Minibinder design against a Pseudomonas DUF4352 domain-containing protein

Target sequence: MNKSINTKEQLDALLQEVGQGSNGDFYASIGGRSFVSATKENAIFYIARNDFMIIGVDDNKKSHVAFCVPKSLVGDGPHDVAWYKGDLTWTAEDNGNYQLIKSGRATLTFLKKEHERIGATGKIYFVLPDGREIEGDFNIKLV

Starting binder sequence: MKKTMRELALEFLREEGFPEESADFIDFNEEEGRMKIKAEGISIRDFVIALLVKSYVAGNYASQ

In silico complex, binder last:
Amino acid sequence: MNKSINTKEQLDALLQEVGQGSNGDFYASIGGRSFVSATKENAIFYIARNDFMIIGVDDNKKSHVAFCVPKSLVGDGPHDVAWYKGDLTWTAEDNGNYQLIKSGRATLTFLKKEHERIGATGKIYFVLPDGREIEGDFNIKLV
Amino acid sequence: MKKTMRELALEFLREEGFPEESADFIDFNEEEGRMKIKAEGISIRDFVIALLVKSYVAGNYASQ
């Protein structure tokens, strides 16, 4: 649940905690062309309310891929997660061309530290509404 | 009345405990139902929050 935020300093601390959370790699191609090459903090494992969101943001911030996996998955994996409609949508952006992903799947294994899920490694296969295929792999963990 | 994209964005930001000012990183074109993140000069942290907002709004605006 959300915290009460009363000052810019409290807000900055919260945002810093979120922004300091991840390090890793996320590489993806679209139609066979590399369009996301995310390293370090540009590869994100985000803990949302009901899902984990896994995001790769290219350095230029004009391209990204983002998808979700449910927190309800049992065990470390590997898991095979088909597209589903959750609280957050799966999205891709190719040099400013933003589309919702409504088809595809990911396979992933969670990374754990002291029984906490702190990241994931895996692969993606998505199909955009325009018919182009996105393929990629990621290895991301909270730091 | 149907909620605007900006109104949905503010709902999400409030619910998640993010600053409502994070919506200022997004240009909302309510007439066309489009959102554009102002990517130049923002931190990766602010960009990710804006992405989360777009993700939420895209699903909930279309379903109204």

All structures and binding outcomes here are computer predictions, not laboratory measurements.

1. Problem: The baseline, meaning the best design so far, is initially the starting binder. Its Gly59, in helix 3, only grazes target Thr89. After Gly59Ala, how well does it bind? Solution: Probably far better. Ala59 rests against target Asp87 and Leu88, and its backbone hydrogen-bonds to Thr89. The methyl group likely fills a small gap and steadies the helix. This design becomes the baseline.

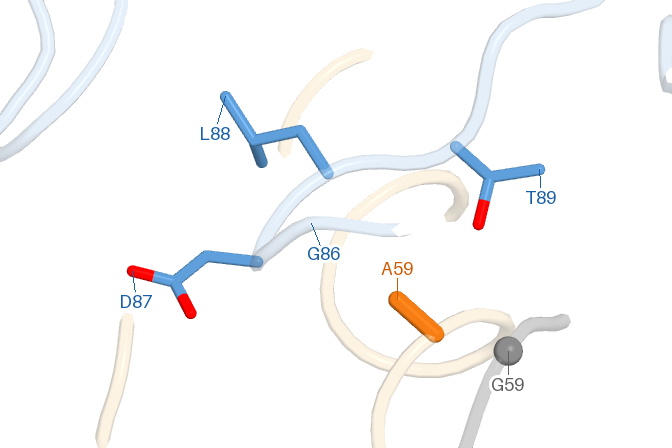
Gly59Ala beside target Asp87, Leu88 and Thr89, with the old side chain gray, the new one orange and target residues blue. These views use one predicted model apiece and draw its polar contacts as dashes; the description keeps to bonds found in a majority of the models.

2. Problem: Binder loop residue Phe18 lies against target Tyr46. What does Phe18His do to the interaction? Solution: It is predicted to loosen it greatly, and no reliable bound structure emerges. A smaller, more polar ring is probably a poor partner for this tyrosine. The baseline stands.

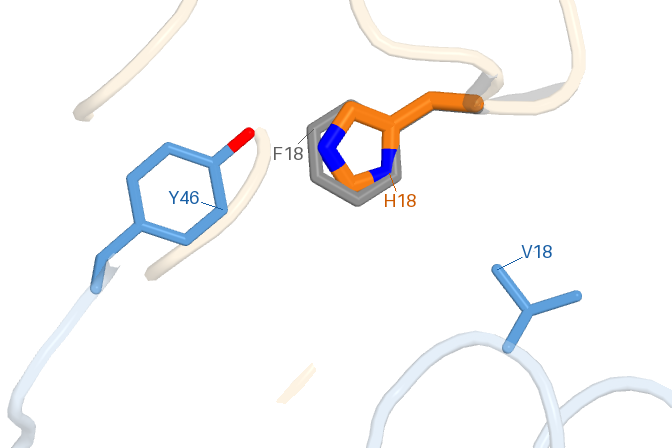
Phe18His, overlaid on the baseline pose, near target Val18 and Tyr46.

3. Problem: In binder helix 1, Phe12 brushes target Leu88 and Glu16 hydrogen-bonds to target Tyr46. Would Phe12Leu/Glu16Asp improve on the baseline? Solution: No, it is a large predicted setback that leaves the binder's placement uncertain. Aspartate may be too short to reach Tyr46, but losing the phenyl ring could matter as much.

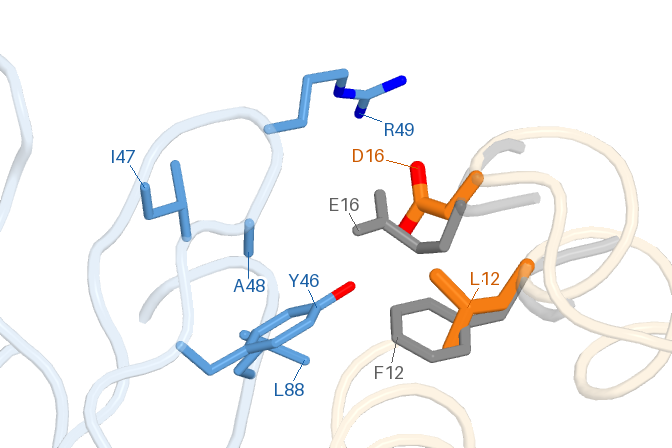
Phe12Leu/Glu16Asp, overlaid on the baseline pose, near target Tyr46, Arg49 and Leu88.

4. Problem: Binder Val48, in helix 3, contacts target Ile44. Could Val48Glu weaken the interaction? Solution: Yes, it likely weakens it severely, and no dependable complex is predicted. Burying a carboxylate against a hydrophobic strand probably costs too much lost hydration. The mutation is dropped.

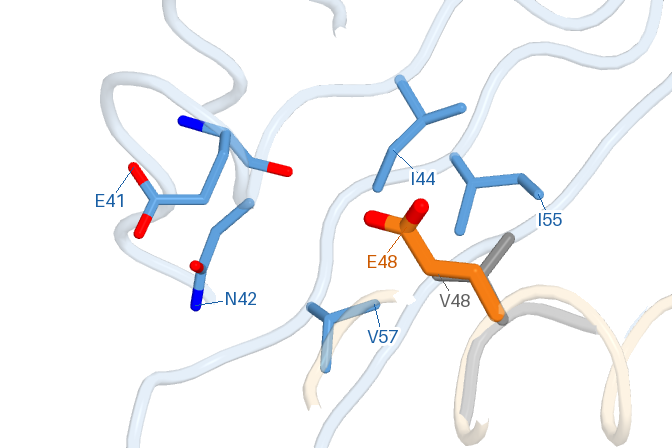
Val48Glu, overlaid on the baseline pose, near target Ile44, Ile55 and Val57.

5. Problem: Binder Phe12 has only a light contact with target Leu88. After Phe12Lys, how well does the binder bind? Solution: Probably far less well. The binder shifts, and Lys12 merely skims target Asp87. Binder Glu16 trades its hydrogen bond to target Tyr46 for a salt bridge with Arg49. Both designs lacking Phe12 fare badly, so the ring may support the binder's own shape. It stays.

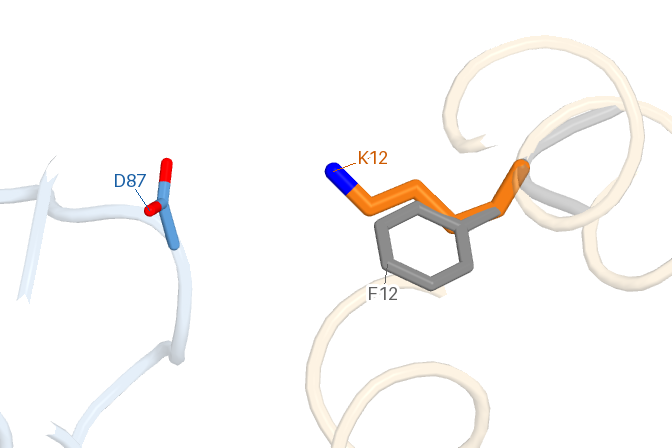
Phe12Lys near target Asp87, with the earlier binder overlaid on the new pose.

6. Problem: In binder helix 3, Arg45 touches target Gly19 and Ser55 hydrogen-bonds with target Thr89. What does Arg45Glu/Ser55Thr do to the interaction? Solution: It is expected to loosen it sharply, with no trustworthy pose. The charge reversal may be unwelcome, or the branched threonine may sit badly in the helix. The two effects cannot be separated, and neither mutation is kept.

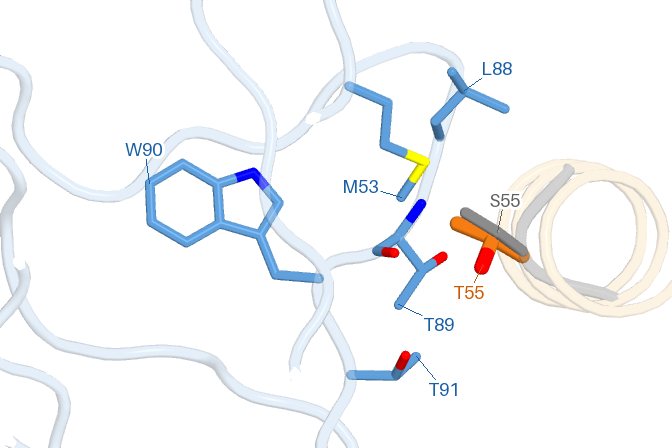
Ser55Thr, overlaid on the baseline pose, near target Met53, Thr89 and Thr91.

7. Problem: Also in binder helix 3, Asp46 has no lasting target contact and Lys54 leans on target Tyr98. Would Asp46Met/Lys54Arg improve on the baseline? Solution: Yes, it is a predicted improvement. Met46 reaches target Leu11 and Leu15, as does binder Pro19. Arg54 keeps the Tyr98 contact and adds a salt bridge to target Glu93. Either the hydrophobic packing or the charge pair could explain the gain. Both mutations enter the baseline.

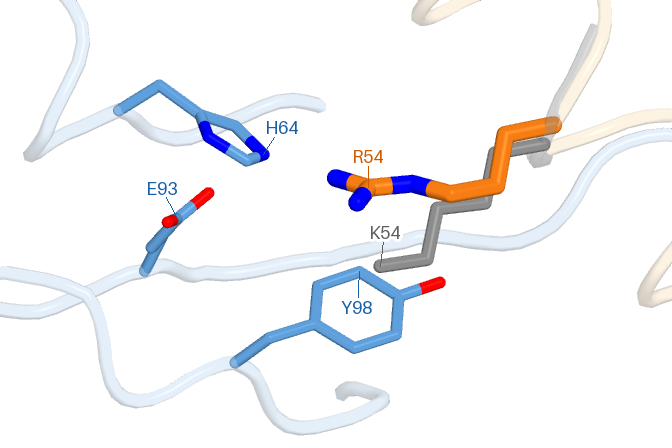
Lys54Arg near target His64, Glu93 and Tyr98.

8. Problem: Binder Leu51 contacts target His64, Arg54 engages target Glu93 and Tyr98, and Ser55 hydrogen-bonds to target Thr89. Could Leu51Ile/Arg54Leu/Ser55Asn weaken the interaction? Solution: Unlikely; it should strengthen it. Ile51 touches target Ile55 as well as His64. Leu54 gives up the salt bridge but stays on Tyr98. Asn55 fits against target Met53, Thr89 and Thr91, hydrogen-bonding to Thr91. Closer packing on the sheet may outweigh the lost charge pair, though no mutation can be credited alone. This is the new baseline.

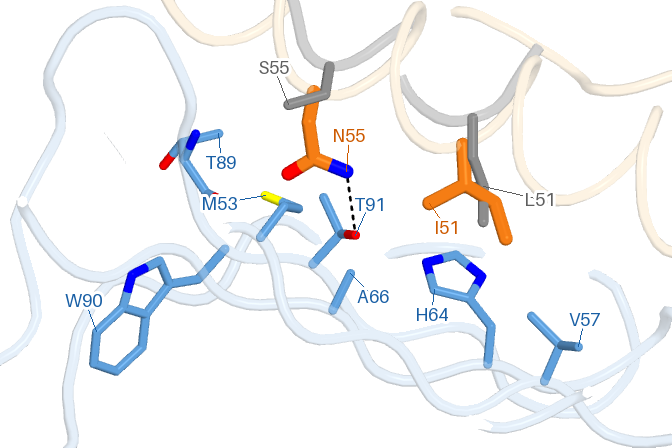
Leu51Ile/Ser55Asn near target Met53, His64, Thr89 and Thr91.

9. Problem: Binder Glu15, in helix 1, forms a salt bridge with target Arg49. After Glu15Met, how well does the binder bind? Solution: Probably about as well as before. Met15 lies along Arg49, so packing may replace a charge pair that contributes little. The baseline keeps Glu15.

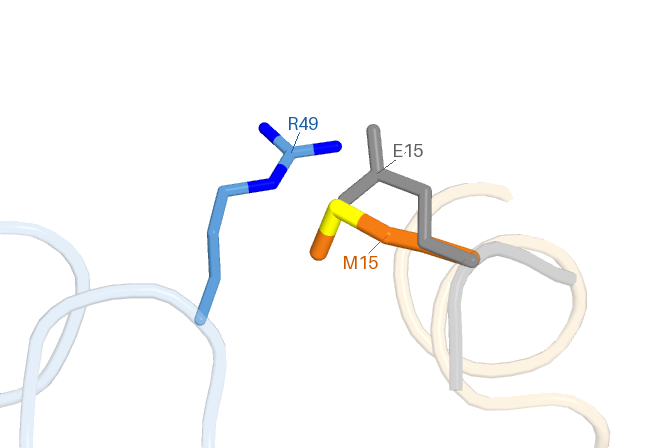
Glu15Met beside target Arg49.

10. Problem: Binder Glu15 pairs with target Arg49, Leu52 sits on target Tyr46, Met53 and Ile55, and Asn55 hydrogen-bonds to target Thr91. What does Glu15Arg/Leu52Phe/Asn55Met do to the interaction? Solution: It is predicted to loosen it. Arg15 gains a salt bridge to target Asp87 but puts positive charge beside Arg49. Phe52 keeps the same neighbors, while Met55 reaches target Ala66 and Phe67 and loses the Thr91 bond. Repulsion, crowding or that lost bond could be responsible. None of these mutations is kept.

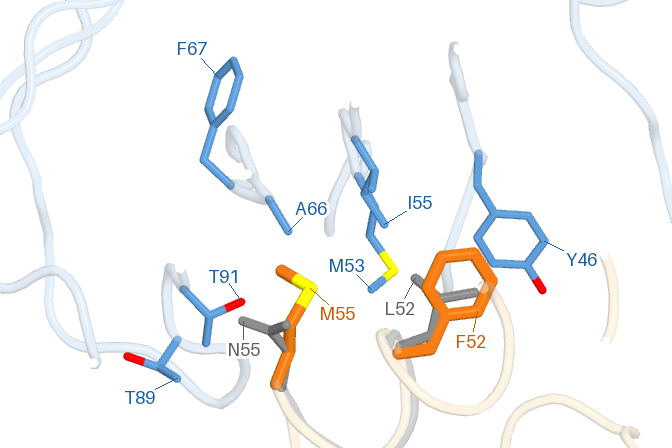
Leu52Phe/Asn55Met near target Tyr46, Met53, Ile55, Ala66 and Thr91.

11. Problem: Binder loop residue Ala39 rests on target Lys61. Would Ala39Asp improve on the baseline? Solution: No, it is a predicted setback. Asp39 forms no salt bridge with Lys61 and only grazes target Lys62, while binder Arg34 loses its hold on target Tyr98. The small nonpolar side chain apparently suits Lys61 better than an opposite charge does.

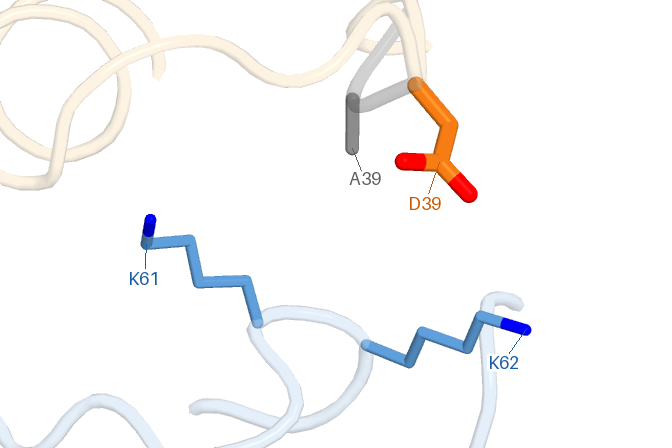
Ala39Asp near target Lys61 and Lys62.

12. Problem: Binder Ile51 nestles against target Ile55 and His64. Could Ile51Phe weaken the interaction? Solution: Yes, it likely weakens it greatly. Phe51 keeps Ile55 but leaves His64 for target Ala66 and Leu88. Binder Glu16 and Arg34 lose packing on target Tyr46 and Tyr98, respectively. The ring is probably too bulky for helix 3 to seat as before, so Ile51 stays.

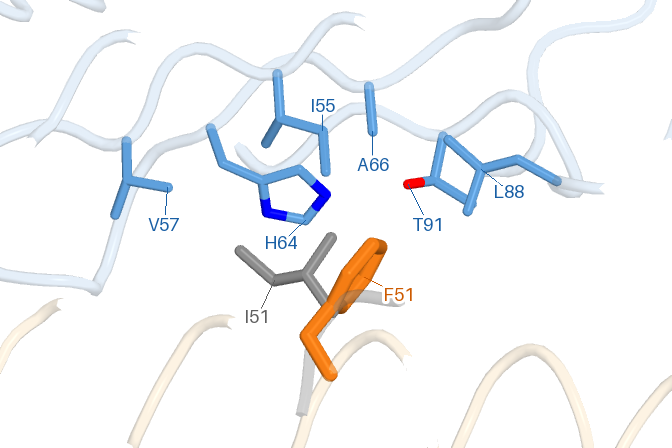
Ile51Phe near target Ile55, His64, Ala66 and Leu88.

13. Problem: Binder Arg34, in strand 2, lies on target Tyr98 and hydrogen-bonds to its backbone. Binder Ala59 fits against target Lys85, Leu88 and Thr89. After Arg34Val/Ala59Leu, how well does the binder bind? Solution: Probably far less well. Val34 makes no persistent target contact, and Leu59 touches Asp87, Leu88 and Thr89 but loses a backbone hydrogen bond to Lys85. Valine may be too short, leucine too large, or both. The baseline is unchanged.

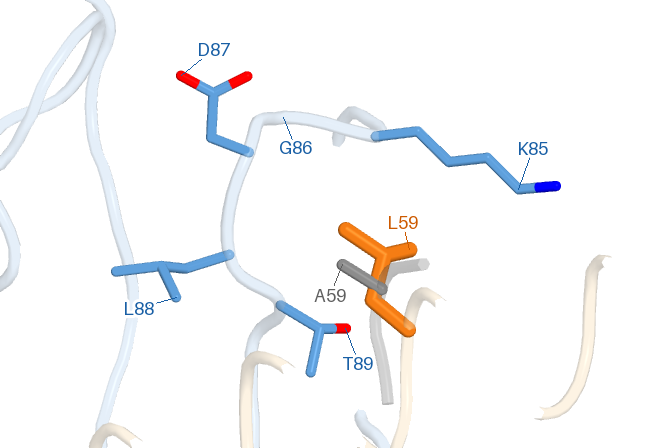
Ala59Leu near target Lys85, Asp87, Leu88 and Thr89.

14. Problem: The backbone of binder Met35, in strand 2, hydrogen-bonds to target Tyr98, which binder Leu54 also touches. What does Met35Ser/Leu54Arg do to the interaction? Solution: It is predicted to loosen it drastically, leaving no credible pose. Arg54 was tolerated in design 7, so suspicion falls on Ser35, perhaps through lost packing within the binder. The mutations are not tested separately here, and both are dropped.

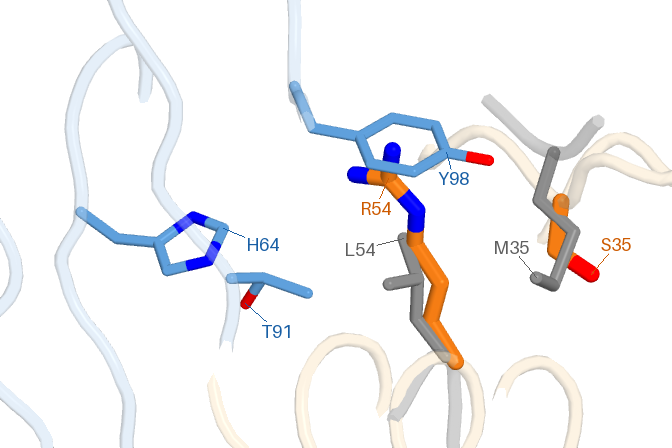
Met35Ser/Leu54Arg, overlaid on the baseline pose, near target His64, Thr91 and Tyr98.

15. Problem: In the binder's loops, Pro19 sits on target Leu11, Leu14 and Leu15, and Gly41 skims target Lys8. Phe47, in binder helix 3, covers target Val57 and Lys61. Would Pro19Tyr/Gly41Glu/Phe47Asn improve on the baseline? Solution: No, it is a large predicted setback, with no convincing bound arrangement. Asn47 removes a broad hydrophobic surface, and replacing proline and glycine may reshape the loops. Any of these could be the cause.

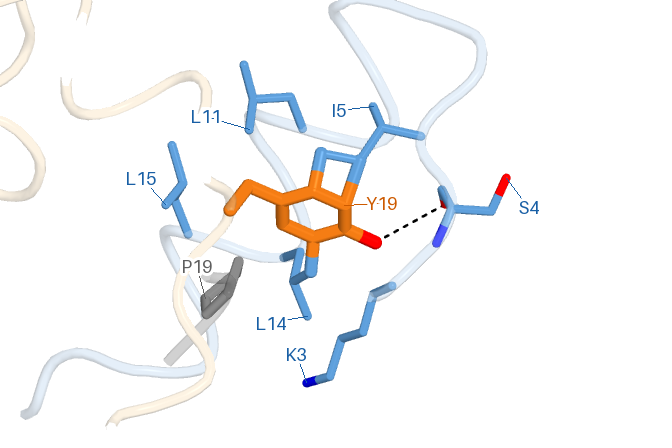
Pro19Tyr near target Leu11, Leu14 and Leu15.

16. Problem: Binder Phe18 contacts target Tyr46, Ile51 contacts target Ile55 and His64, and Asn55 hydrogen-bonds to target Thr91. Could Phe18Met/Ile51Leu/Asn55His weaken the interaction? Solution: Yes, it likely weakens it greatly. Met18 still touches Tyr46 and His55 still bonds to Thr91, but Leu51 loses target Ile55, and binder Arg34 leaves target Tyr98. Since earlier baselines carry Leu51, these modest changes do not readily explain so large a drop. The baseline stands.

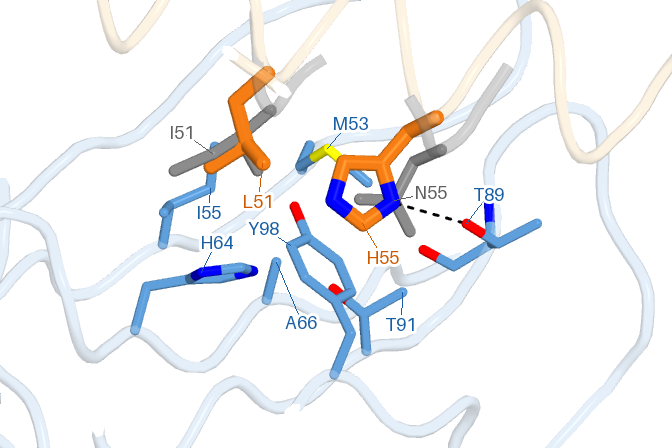
Ile51Leu/Asn55His near target Met53, Ile55, His64 and Thr91.

Design 8 is the best overall. It carries Asp46Met/Leu51Ile/Lys54Leu/Ser55Asn/Gly59Ala relative to the start, has a confidently modelled interface, and is predicted to bind far better.

Final binder sequence: MKKTMRELALEFLREEGFPEESADFIDFNEEEGRMKIKAEGISIRMFVIAILVLNYVAANYASQ

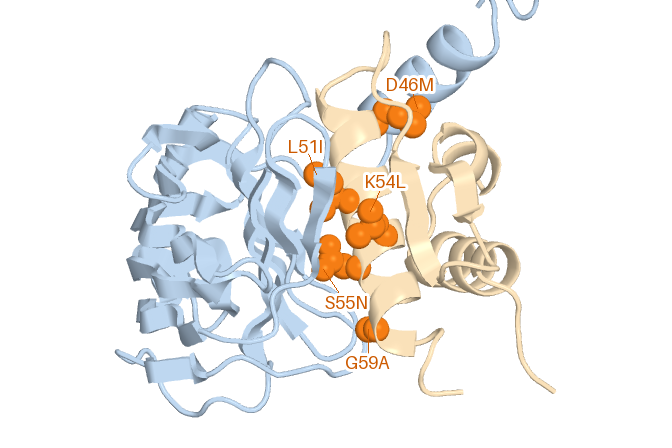
The final complex, with the target pale blue, the binder pale orange and the side chains that differ from the start as orange spheres.

For this target, the predictions favor a closely fitted, mostly hydrophobic helix 3. Binder Phe47, Val48, Ile51 and Leu52 cover the target sheet around Ile44, Tyr46, Ile55, Val57 and His64, with medium-sized aliphatic side chains preferred at binder positions 48 and 51. Binder Ala59 supplies a small side chain against target Leu88 and Thr89. The best design also has nonpolar Met46 and Pro19 on target Leu11 and Leu15, Leu54 on target Tyr98, and Asn55 hydrogen-bonded to target Thr91, although their individual contributions are unresolved.

Around this core, the predictions favor keeping binder Phe12, Phe18 and Ala39, and more tentatively Glu16, Arg34, Met35 and Arg45. Salt bridges appear less important, and binder position 15 accepts either glutamate or methionine. The clearest things to avoid in the binder are an acid at 39 or 48, lysine at 12, histidine at 18 and a bulky ring at 51.